Shaping a small helical binder for papillomavirus E6

The starting design was a minibinder of 76 residues in four helices, and it had no reliably predicted place on its target, protein E6 from human papillomavirus type 41. Every structure and effect described here came from a computer prediction of the interface, not from a measurement.

Target sequence: MASTSGVGSVGPASCCETQKPHTIRELCLAQQITYPCIQLCCHYCYKILSVLDIYAFDQSCLYLSWGEGGPTGICSQCTRVLARLEFTARHEVSCAASRLPHFIGQSLSDLEVRCVRCLALLQSVEKDYILREDLSVHRIGGIWRGTCVRCMVGLY

Starting binder sequence: MSLEEKIRRFRRRLRRFRREQRRMSPEEARRELLELLKMLFRIYLESPEMRREFMREFGLSEEAFRNIAKRVLSLN

Folding the sequences together gives this model.
């Protein structure tokens, strides 16, 4: 009988106060909003994220920023800006994908990697294409990245 | 200081950071990255040509660029 909960301390809207969601999907769940139907501003440019921005944010495993005005995400344009700045500052080495095992003892197909330009996780078909064409991979801040199909063809 | 000198200082500091970042603590590396970002955006604020090229490359409006620059320069 000593296990009575602190149920009286939880109000109707307190779930957001006791747990700060990290992803937009988690935020939608916490606010009982159908994903991705949420109005959320970009942390950097303050534009409202499009539906595509919302999907891309979560697929890139980026985390919401929580400030005095509540949560903000990052739009795809600002994500690409940040990725470019990270590349400029933290690039260490680039090599053909076939050379990757010489650096880490693993093939690209065995490694979870992000796009160097948009930070989206590469799909296995994209990694297969990179290996088949022997395209470049890059080590940035100790982490390996490649180029996703959308960024290869210039889609933003 | 002239814009050209600011660009040269930025490039020199960036090259040094690239060489030495593996010997830095995570906190030192973060502070250095932040300073490099601030230097870069100060250059963009001073050079309309470089600013316009940056904005065009990423499809940024003037308002979006100004907000990004303001946020970056206010970071600690």
């Amino acid at each position: 009988m000593a296990s009575t909960s602190g149920v009286g301390s939880v109000g109707p809207a307190s779930c957001c106060e006791t747990q700060k969601p990290h992803t937009i999907r988690e935020l939608c769940l916490a606010q009982q909003i159908t994903y991705p139907c949420i109005q959320l501003c970009c942390h950097y440019c303050y534009k409202i994220l499009s539906v595509l921005d919302i999907y891309a944010f979560d697929q890139s495993c980026l985390y919401l920023s929580w400030g005095e005005g509540g949560p903000t995400g990052i739009c795809s344009q600002c994500t690409r800006v940040l990725a470019r700045l990270e590349f400029t500052a933290r690039h260490e080495v680039s090599c053909a994908a076939s050379r990757l095992p010489h650096f880490i003892g693993q093939s690209l197909s065995d490694l979870e990697v992000r796009c160097v330009r948009c930070l989206a996780l590469l799909q296995s078909v994209e990694k297969d294409y990179i290996l088949r064409e022997d395209l470049s991979v890059h080590r940035i801040g100790g982490i390996w990245r490649g180029t996703c199909v959308r960024c290869m063809v210039g889609l933003y | 200081m002239s814009l050209e000198e600011k660009i040269r200082r930025f490039r020199r500091r960036l090259r040094r950071f690239r060489r030495e970042q593996r010997r830095m603590s995570p906190e030192e590396a973060r502070r250095e990255l932040l300073e490099l970002l601030k230097m870069l955006f100060r250059i963009y604020l001073e050079s309309p040509e470089m600013r316009r090229e940056f904005m065009r490359e990423f499809g940024l409006s003037e308002e979006a660029f100004r907000n990004i620059a303001k946020r970056v320069l206010s970071l600690n």

Each variant carried one or more substitutions in the binder and was compared with the baseline, the best design up to that point.

L33Q+F54L made no predicted difference, faring as poorly as the start. It put a polar glutamine in place of a leucine in helix 2 and removed an aromatic ring from helix 3. Neither design settled convincingly on E6, so there were no trustworthy contacts to compare.

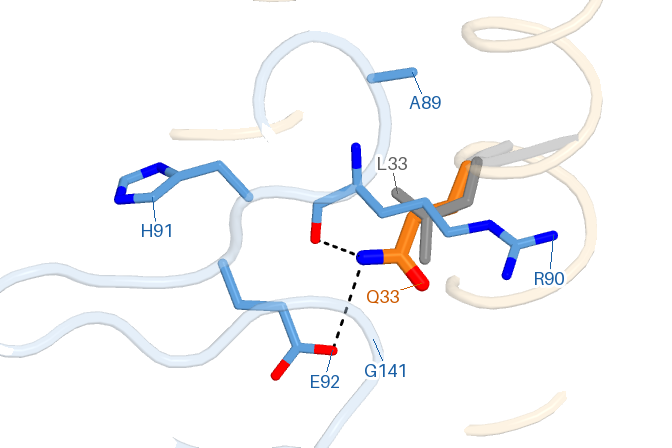
L33Q near target A89, R90 and E92, with the old binder overlaid on the new pose; close-ups show the old side chain in gray, the new in orange and target residues in blue. These views use one predicted model apiece and draw its polar contacts as dashes; only those that persist from model to model count as bonds in the text.

With L37M+F41W+A64F, the prediction stayed just as poor. Helix 2 received a flexible methionine and a larger ring, while a small alanine in helix 4 became phenylalanine. The extra hydrophobic bulk left the binder's placement unresolved.

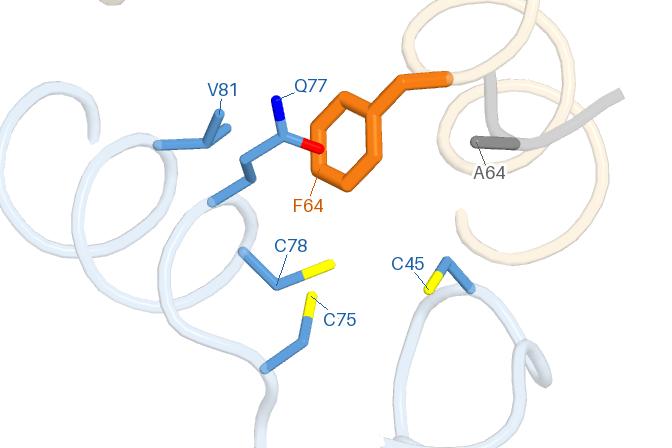
A64F with target C45, Q77, C78 and V81.

E57W brought neither a predicted gain nor a loss. Exchanging a negatively charged glutamate in helix 3 for a broad tryptophan ring still gave no dependable complex, and the starting design remained the baseline.

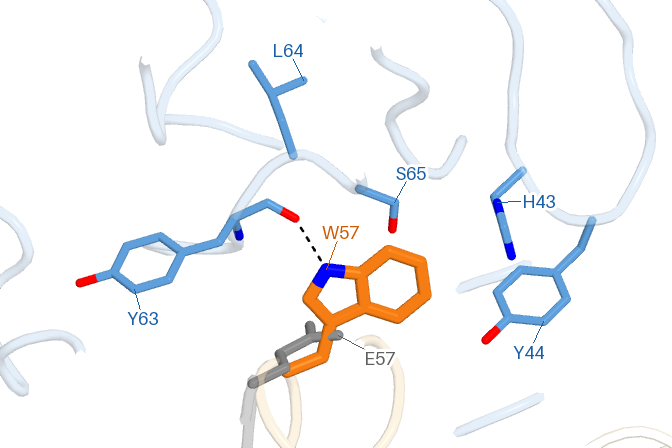
E57W with target H43, Y44 and Y63, the old binder overlaid on the new pose.

R71T produced a large predicted gain and became the baseline. The binder now had a defined position, with the new threonine in helix 4 resting against target H43 and Y44 and hydrogen bonding to the target's Y44 backbone and to its Y46. Threonine holds a hydroxyl and a methyl group close to the main chain, which plausibly suited a loop offering both polar partners and aromatic rings. What arginine had been doing could not be read from the uncertain starting complex.

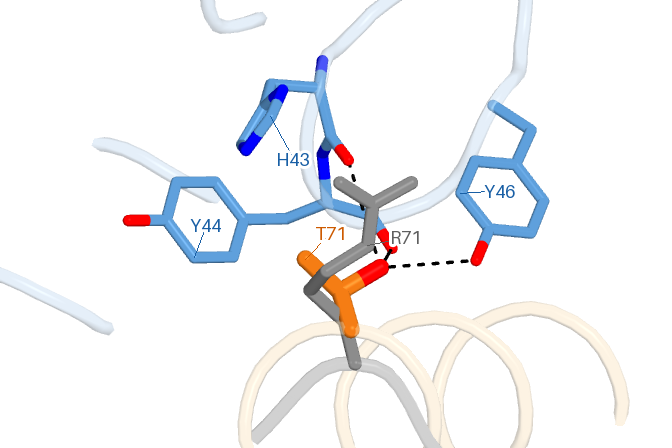
R71T with target H43, Y44 and Y46.

K70I+T71Y caused a large predicted loss. In helix 4, K70 had only grazed target Y46, whereas T71 had been closely engaged with that loop; with both replaced, the binder's position became uncertain. Tyrosine also has a hydroxyl, but carries it at the far end of a rigid ring, perhaps out of reach of the same partners. K70I may also have contributed.

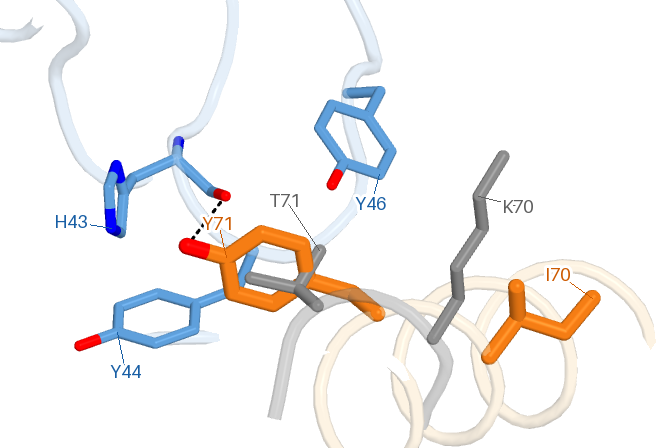
T71Y and K70I beside target H43, Y44 and Y46.

For R22H+I68V, the result was a large predicted loss. R22 in helix 1 had sat near target R139, so removing its positive charge might have eased a repulsion. But I68 in helix 4 had nestled among target Y44, C45 and C78, sharing a backbone hydrogen bond with that tyrosine. The variant could not be placed reliably. Valine, one carbon smaller, may have underfilled the site, though the two substitutions were not separated.

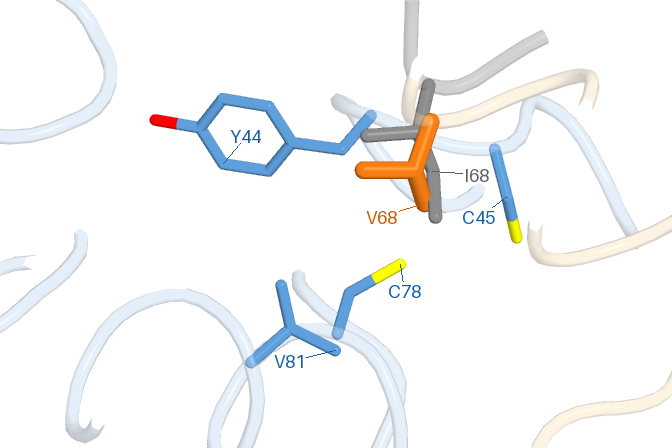
I68V among target Y44, C45, C78 and V81.

Q21Y led to a large predicted loss on its own. The glutamine in helix 1 had both lain against target R90 and hydrogen bonded to it, and with tyrosine there was no longer a credible complex. A slim, flexible amide probably met that arginine in a way that a bulky ring could not.

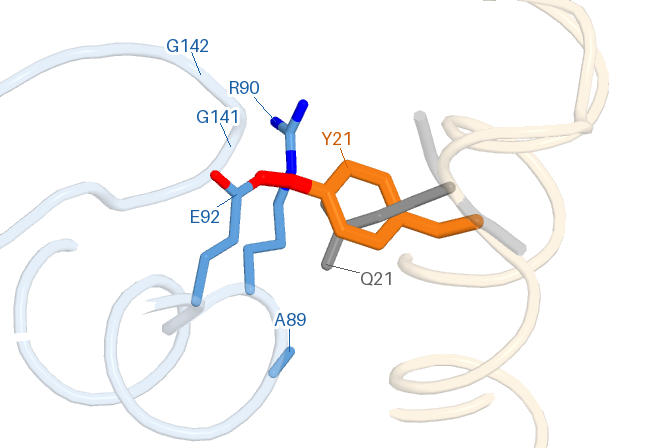
Q21Y with target A89, R90 and E92.

E57W+A64W came out as a heavy predicted loss. E57 in helix 3 had formed a salt bridge with target R84, while A64 in helix 4 had lightly brushed target C45 and Q77. The tryptophans removed a complementary charge and added bulk where room may have been limited. Either could explain why the binder no longer held a clear position.

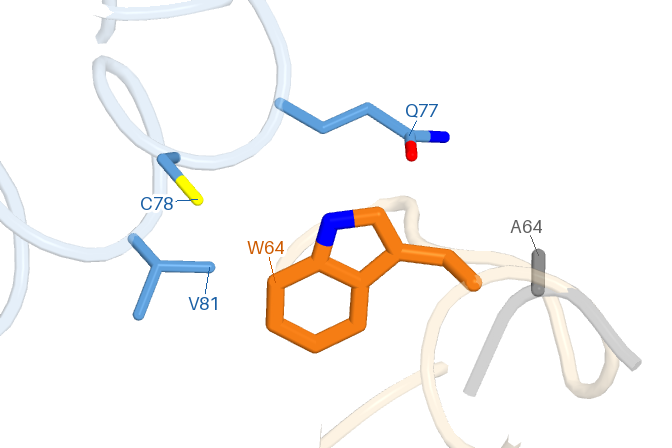
A64W with target Q77, C78 and V81, the old binder overlaid on the new pose.

L33Y+L75M delivered a large predicted gain, and both substitutions were carried forward. L33 in helix 2 had only just reached target A89 and R90. Tyrosine spread across target L85, E86, A89 and R90 and added a hydrogen bond to the backbone of that glutamate. Position 75, in the binder's tail, made only glancing contact before and after. The ring's broader coverage of the target helix was therefore the likelier cause, although it was not tested alone.

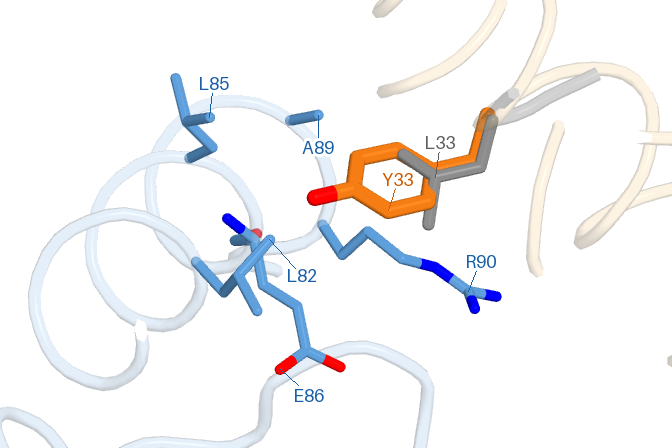
L33Y with target L85, E86, A89 and R90.

A29W+F58M+N67S gave a large predicted loss and no dependable placement. A29 in helix 2 had skimmed target R90. F58 in helix 3 had pressed against target R80, V81 and R84, and N67 in helix 4 had touched target C45 and Y46, hydrogen bonding to the cysteine's backbone. Added bulk, a missing ring and a shortened polar side chain were all possible causes.

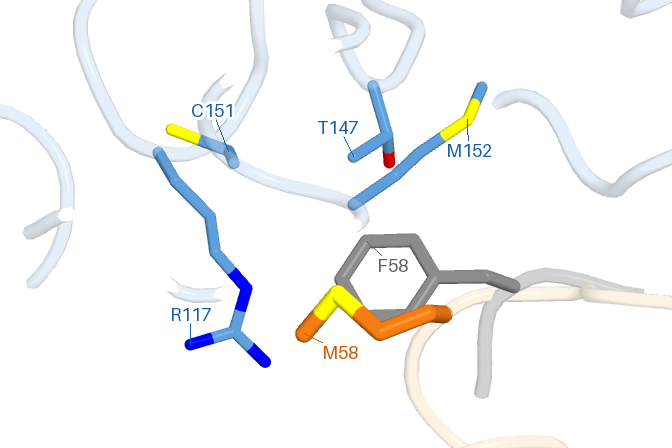
F58M with target R117, T147, C151 and M152, the old binder overlaid on the new pose.

With L14V+Y33I, the predicted loss was large. L14 in helix 1 had leaned on target A89, part of the same patch that the binder's Y33 covered. Both replacements were smaller and branched near the backbone, which tends to suit helices less well. Thinner packing or less stable helices might explain why the pose became uncertain.

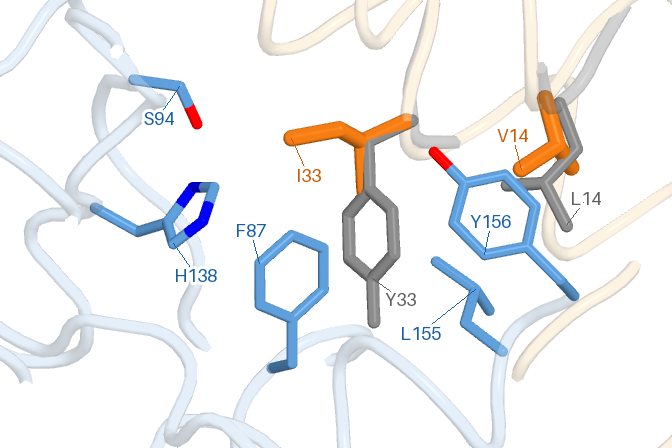
Y33I and L14V with target F87, H138, L155 and Y156, the old binder overlaid on the new pose.

F41Y resulted in a large predicted loss, despite adding only a hydroxyl. The phenylalanine in helix 2 had rested on target L85, and the tyrosine version had no well-defined position on E6. A hydroxyl is costly to bury without a hydrogen bond partner, which may have been the problem beside this leucine.

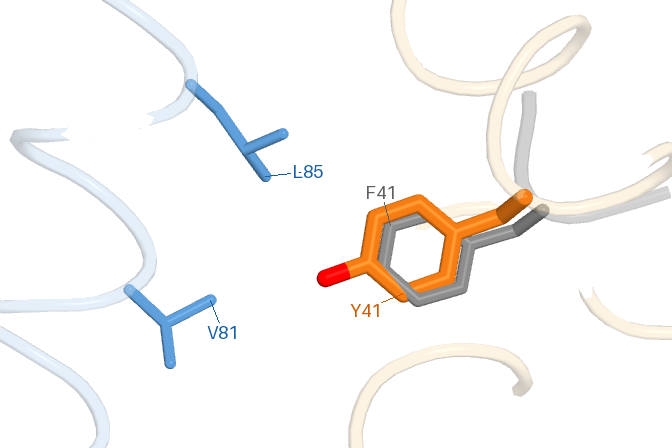
F41Y beside target V81 and L85.

T71L registered a predicted loss. Leucine still lay against target H43 and Y44, but could not reproduce threonine's hydrogen bonds to their backbones or to target Y46. Elsewhere, the binder's F58 and L60 lost contacts around target Q77 and V81, while its Q21 gained some along target R90 to E92. Hydrophobic contact alone seemed an incomplete replacement for threonine's polar interactions.

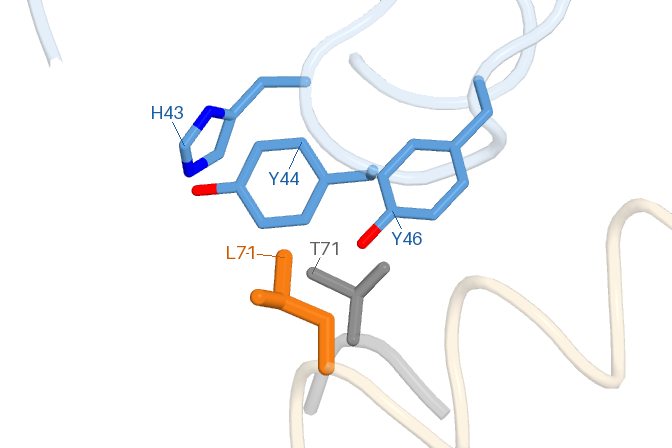
T71L with target H43, Y44 and Y46.

R9E+A64Q+T71R left the prediction about level, and the baseline stood. Position 9 in helix 1 had no lasting target contact either way, while Q64 reached target C45 and hydrogen bonded to target Q77. Other contacts shifted in both directions. Arginine, the original residue at 71, now lay against target H43 and Y44 and hydrogen bonded to the target's H43 backbone and its Y46. It could evidently serve here, so threonine's earlier advantage seemed to depend on the surrounding sequence.

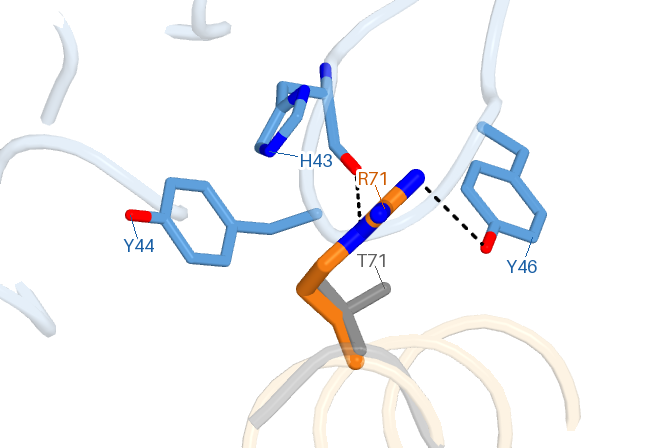
T71R with target H43, Y44 and Y46.

Y33F+L37Q+M75E yielded a slight predicted gain, and all three entered the baseline. Phenylalanine covered the same target residues as tyrosine, without the hydrogen bond to target E86. Q37 in helix 2 kept leucine's contact with target L85, and the tail lost its faint touch on target Y44. The binder's Q21 also picked up a hydrogen bond to the backbone of target R90. These small shifts did not clearly explain the gain.

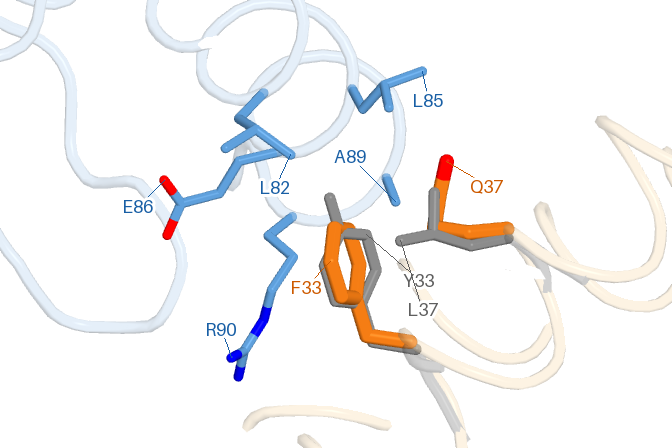
Y33F and L37Q with target L85, E86, A89 and R90.

F33Y had essentially no predicted effect and was not kept. The hydrogen bond to the backbone of target E86 returned and the ring kept its neighbors, while the binder's T71 lost its packing against target H43. This direct comparison suggested that the ring mattered at position 33 and the hydroxyl was optional, whereas the same hydroxyl had been costly at position 41.

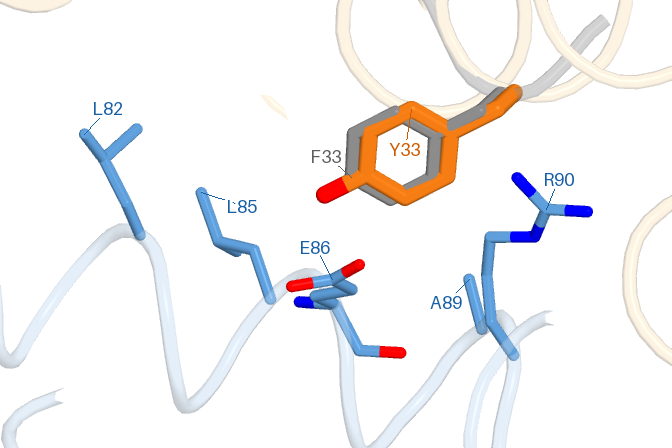
F33Y with target L85, E86, A89 and R90.

R18K+Q37L+K70R was roughly neutral in the prediction, leaving the baseline in place. Lysine at 18 in helix 1 preserved arginine's hydrogen bond to the backbone of target T88 and added contact with target A89. Position 37 still met target L85, and position 70 still only brushed target Y46. The binder's F17 and F58 lost contact with target A89 and R80 respectively, but the replacements largely did their predecessors' jobs.

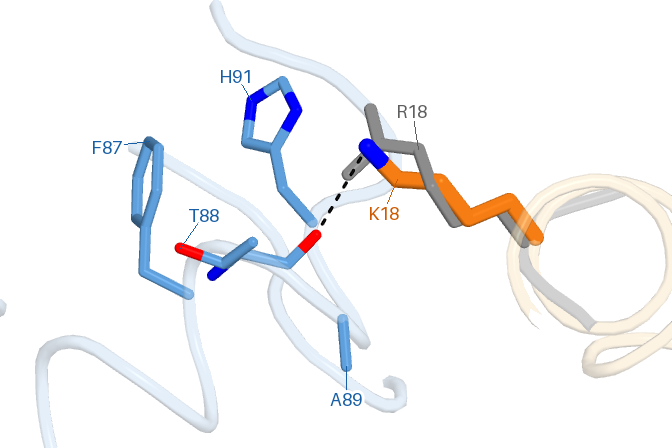
R18K near target F87, T88, A89 and H91.

R18K+S25P+T71R showed no appreciable predicted gain or loss and was not carried forward. This time K18 lay against target H91 instead of bonding to target T88, and loop position 25 remained without a lasting target contact. R71 hydrogen bonded to target H43 and Y46 while packing against the same loop, again suggesting that a long polar side chain could stand in for threonine in this setting.

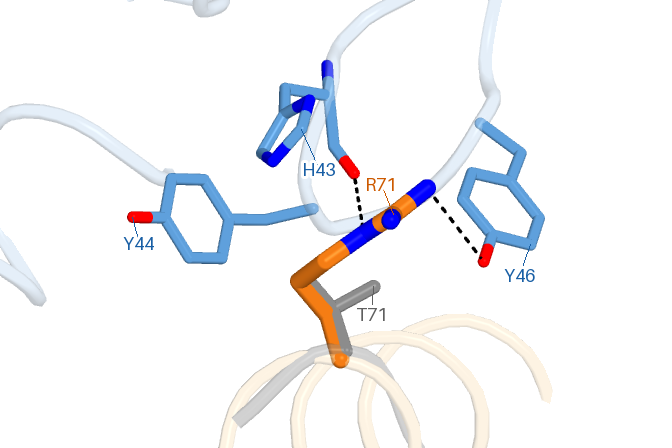
T71R beside target H43, Y44 and Y46.

The best design overall was the one produced by Y33F+L37Q+M75E. It differed from the start by L33F+L37Q+R71T+L75E, which together amounted to a large predicted gain and a confidently modelled interface.

Final binder sequence: MSLEEKIRRFRRRLRRFRREQRRMSPEEARREFLELQKMLFRIYLESPEMRREFMREFGLSEEAFRNIAKTVLSEN

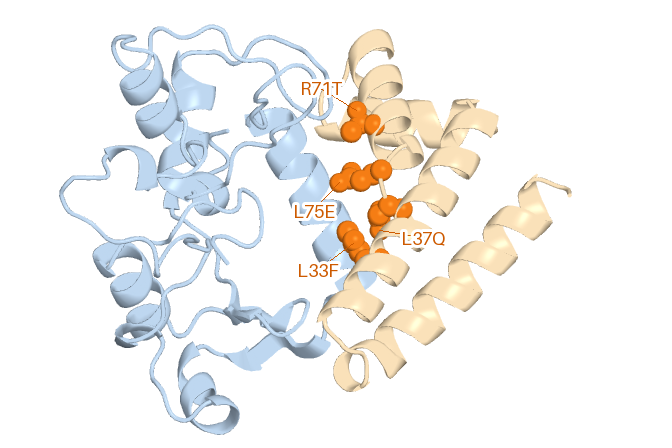
The whole final complex, with E6 in pale blue, the binder in pale orange and side chains that differ from the start as orange spheres.

The predictions favored a binder that covered the target's helical stretch from Q77 to R90 while holding its H43 to Y46 loop. Along the helical stretch, they favored an aromatic ring at binder position 33, either phenylalanine or tyrosine, and phenylalanine at 41 against target L85. Position 37 accepted leucine or glutamine. The binder's L14 and F17 covered target A89, and its F54 and F58 covered target V81. Polar contacts bordered this packing: binder Q21 with target R90, binder E57 with target R84, and arginine or lysine at 18 near target T88.

At the loop, the predictions favored a side chain at binder position 71 that could both pack and hydrogen bond. Threonine did so, and arginine was comparable only in later variants carrying other substitutions. Beside it, the binder's N67 supplied an amide for the target's backbone, and its I68 and V72 supplied hydrophobic contact. The clearest things to avoid were tyrosine at 21 or 41 and leucine at 71. Combined substitutions also argued, less directly, against shrinking the side chains at 14, 33, 58, 67 and 68, or placing large rings at 29, 57, 64 and 71.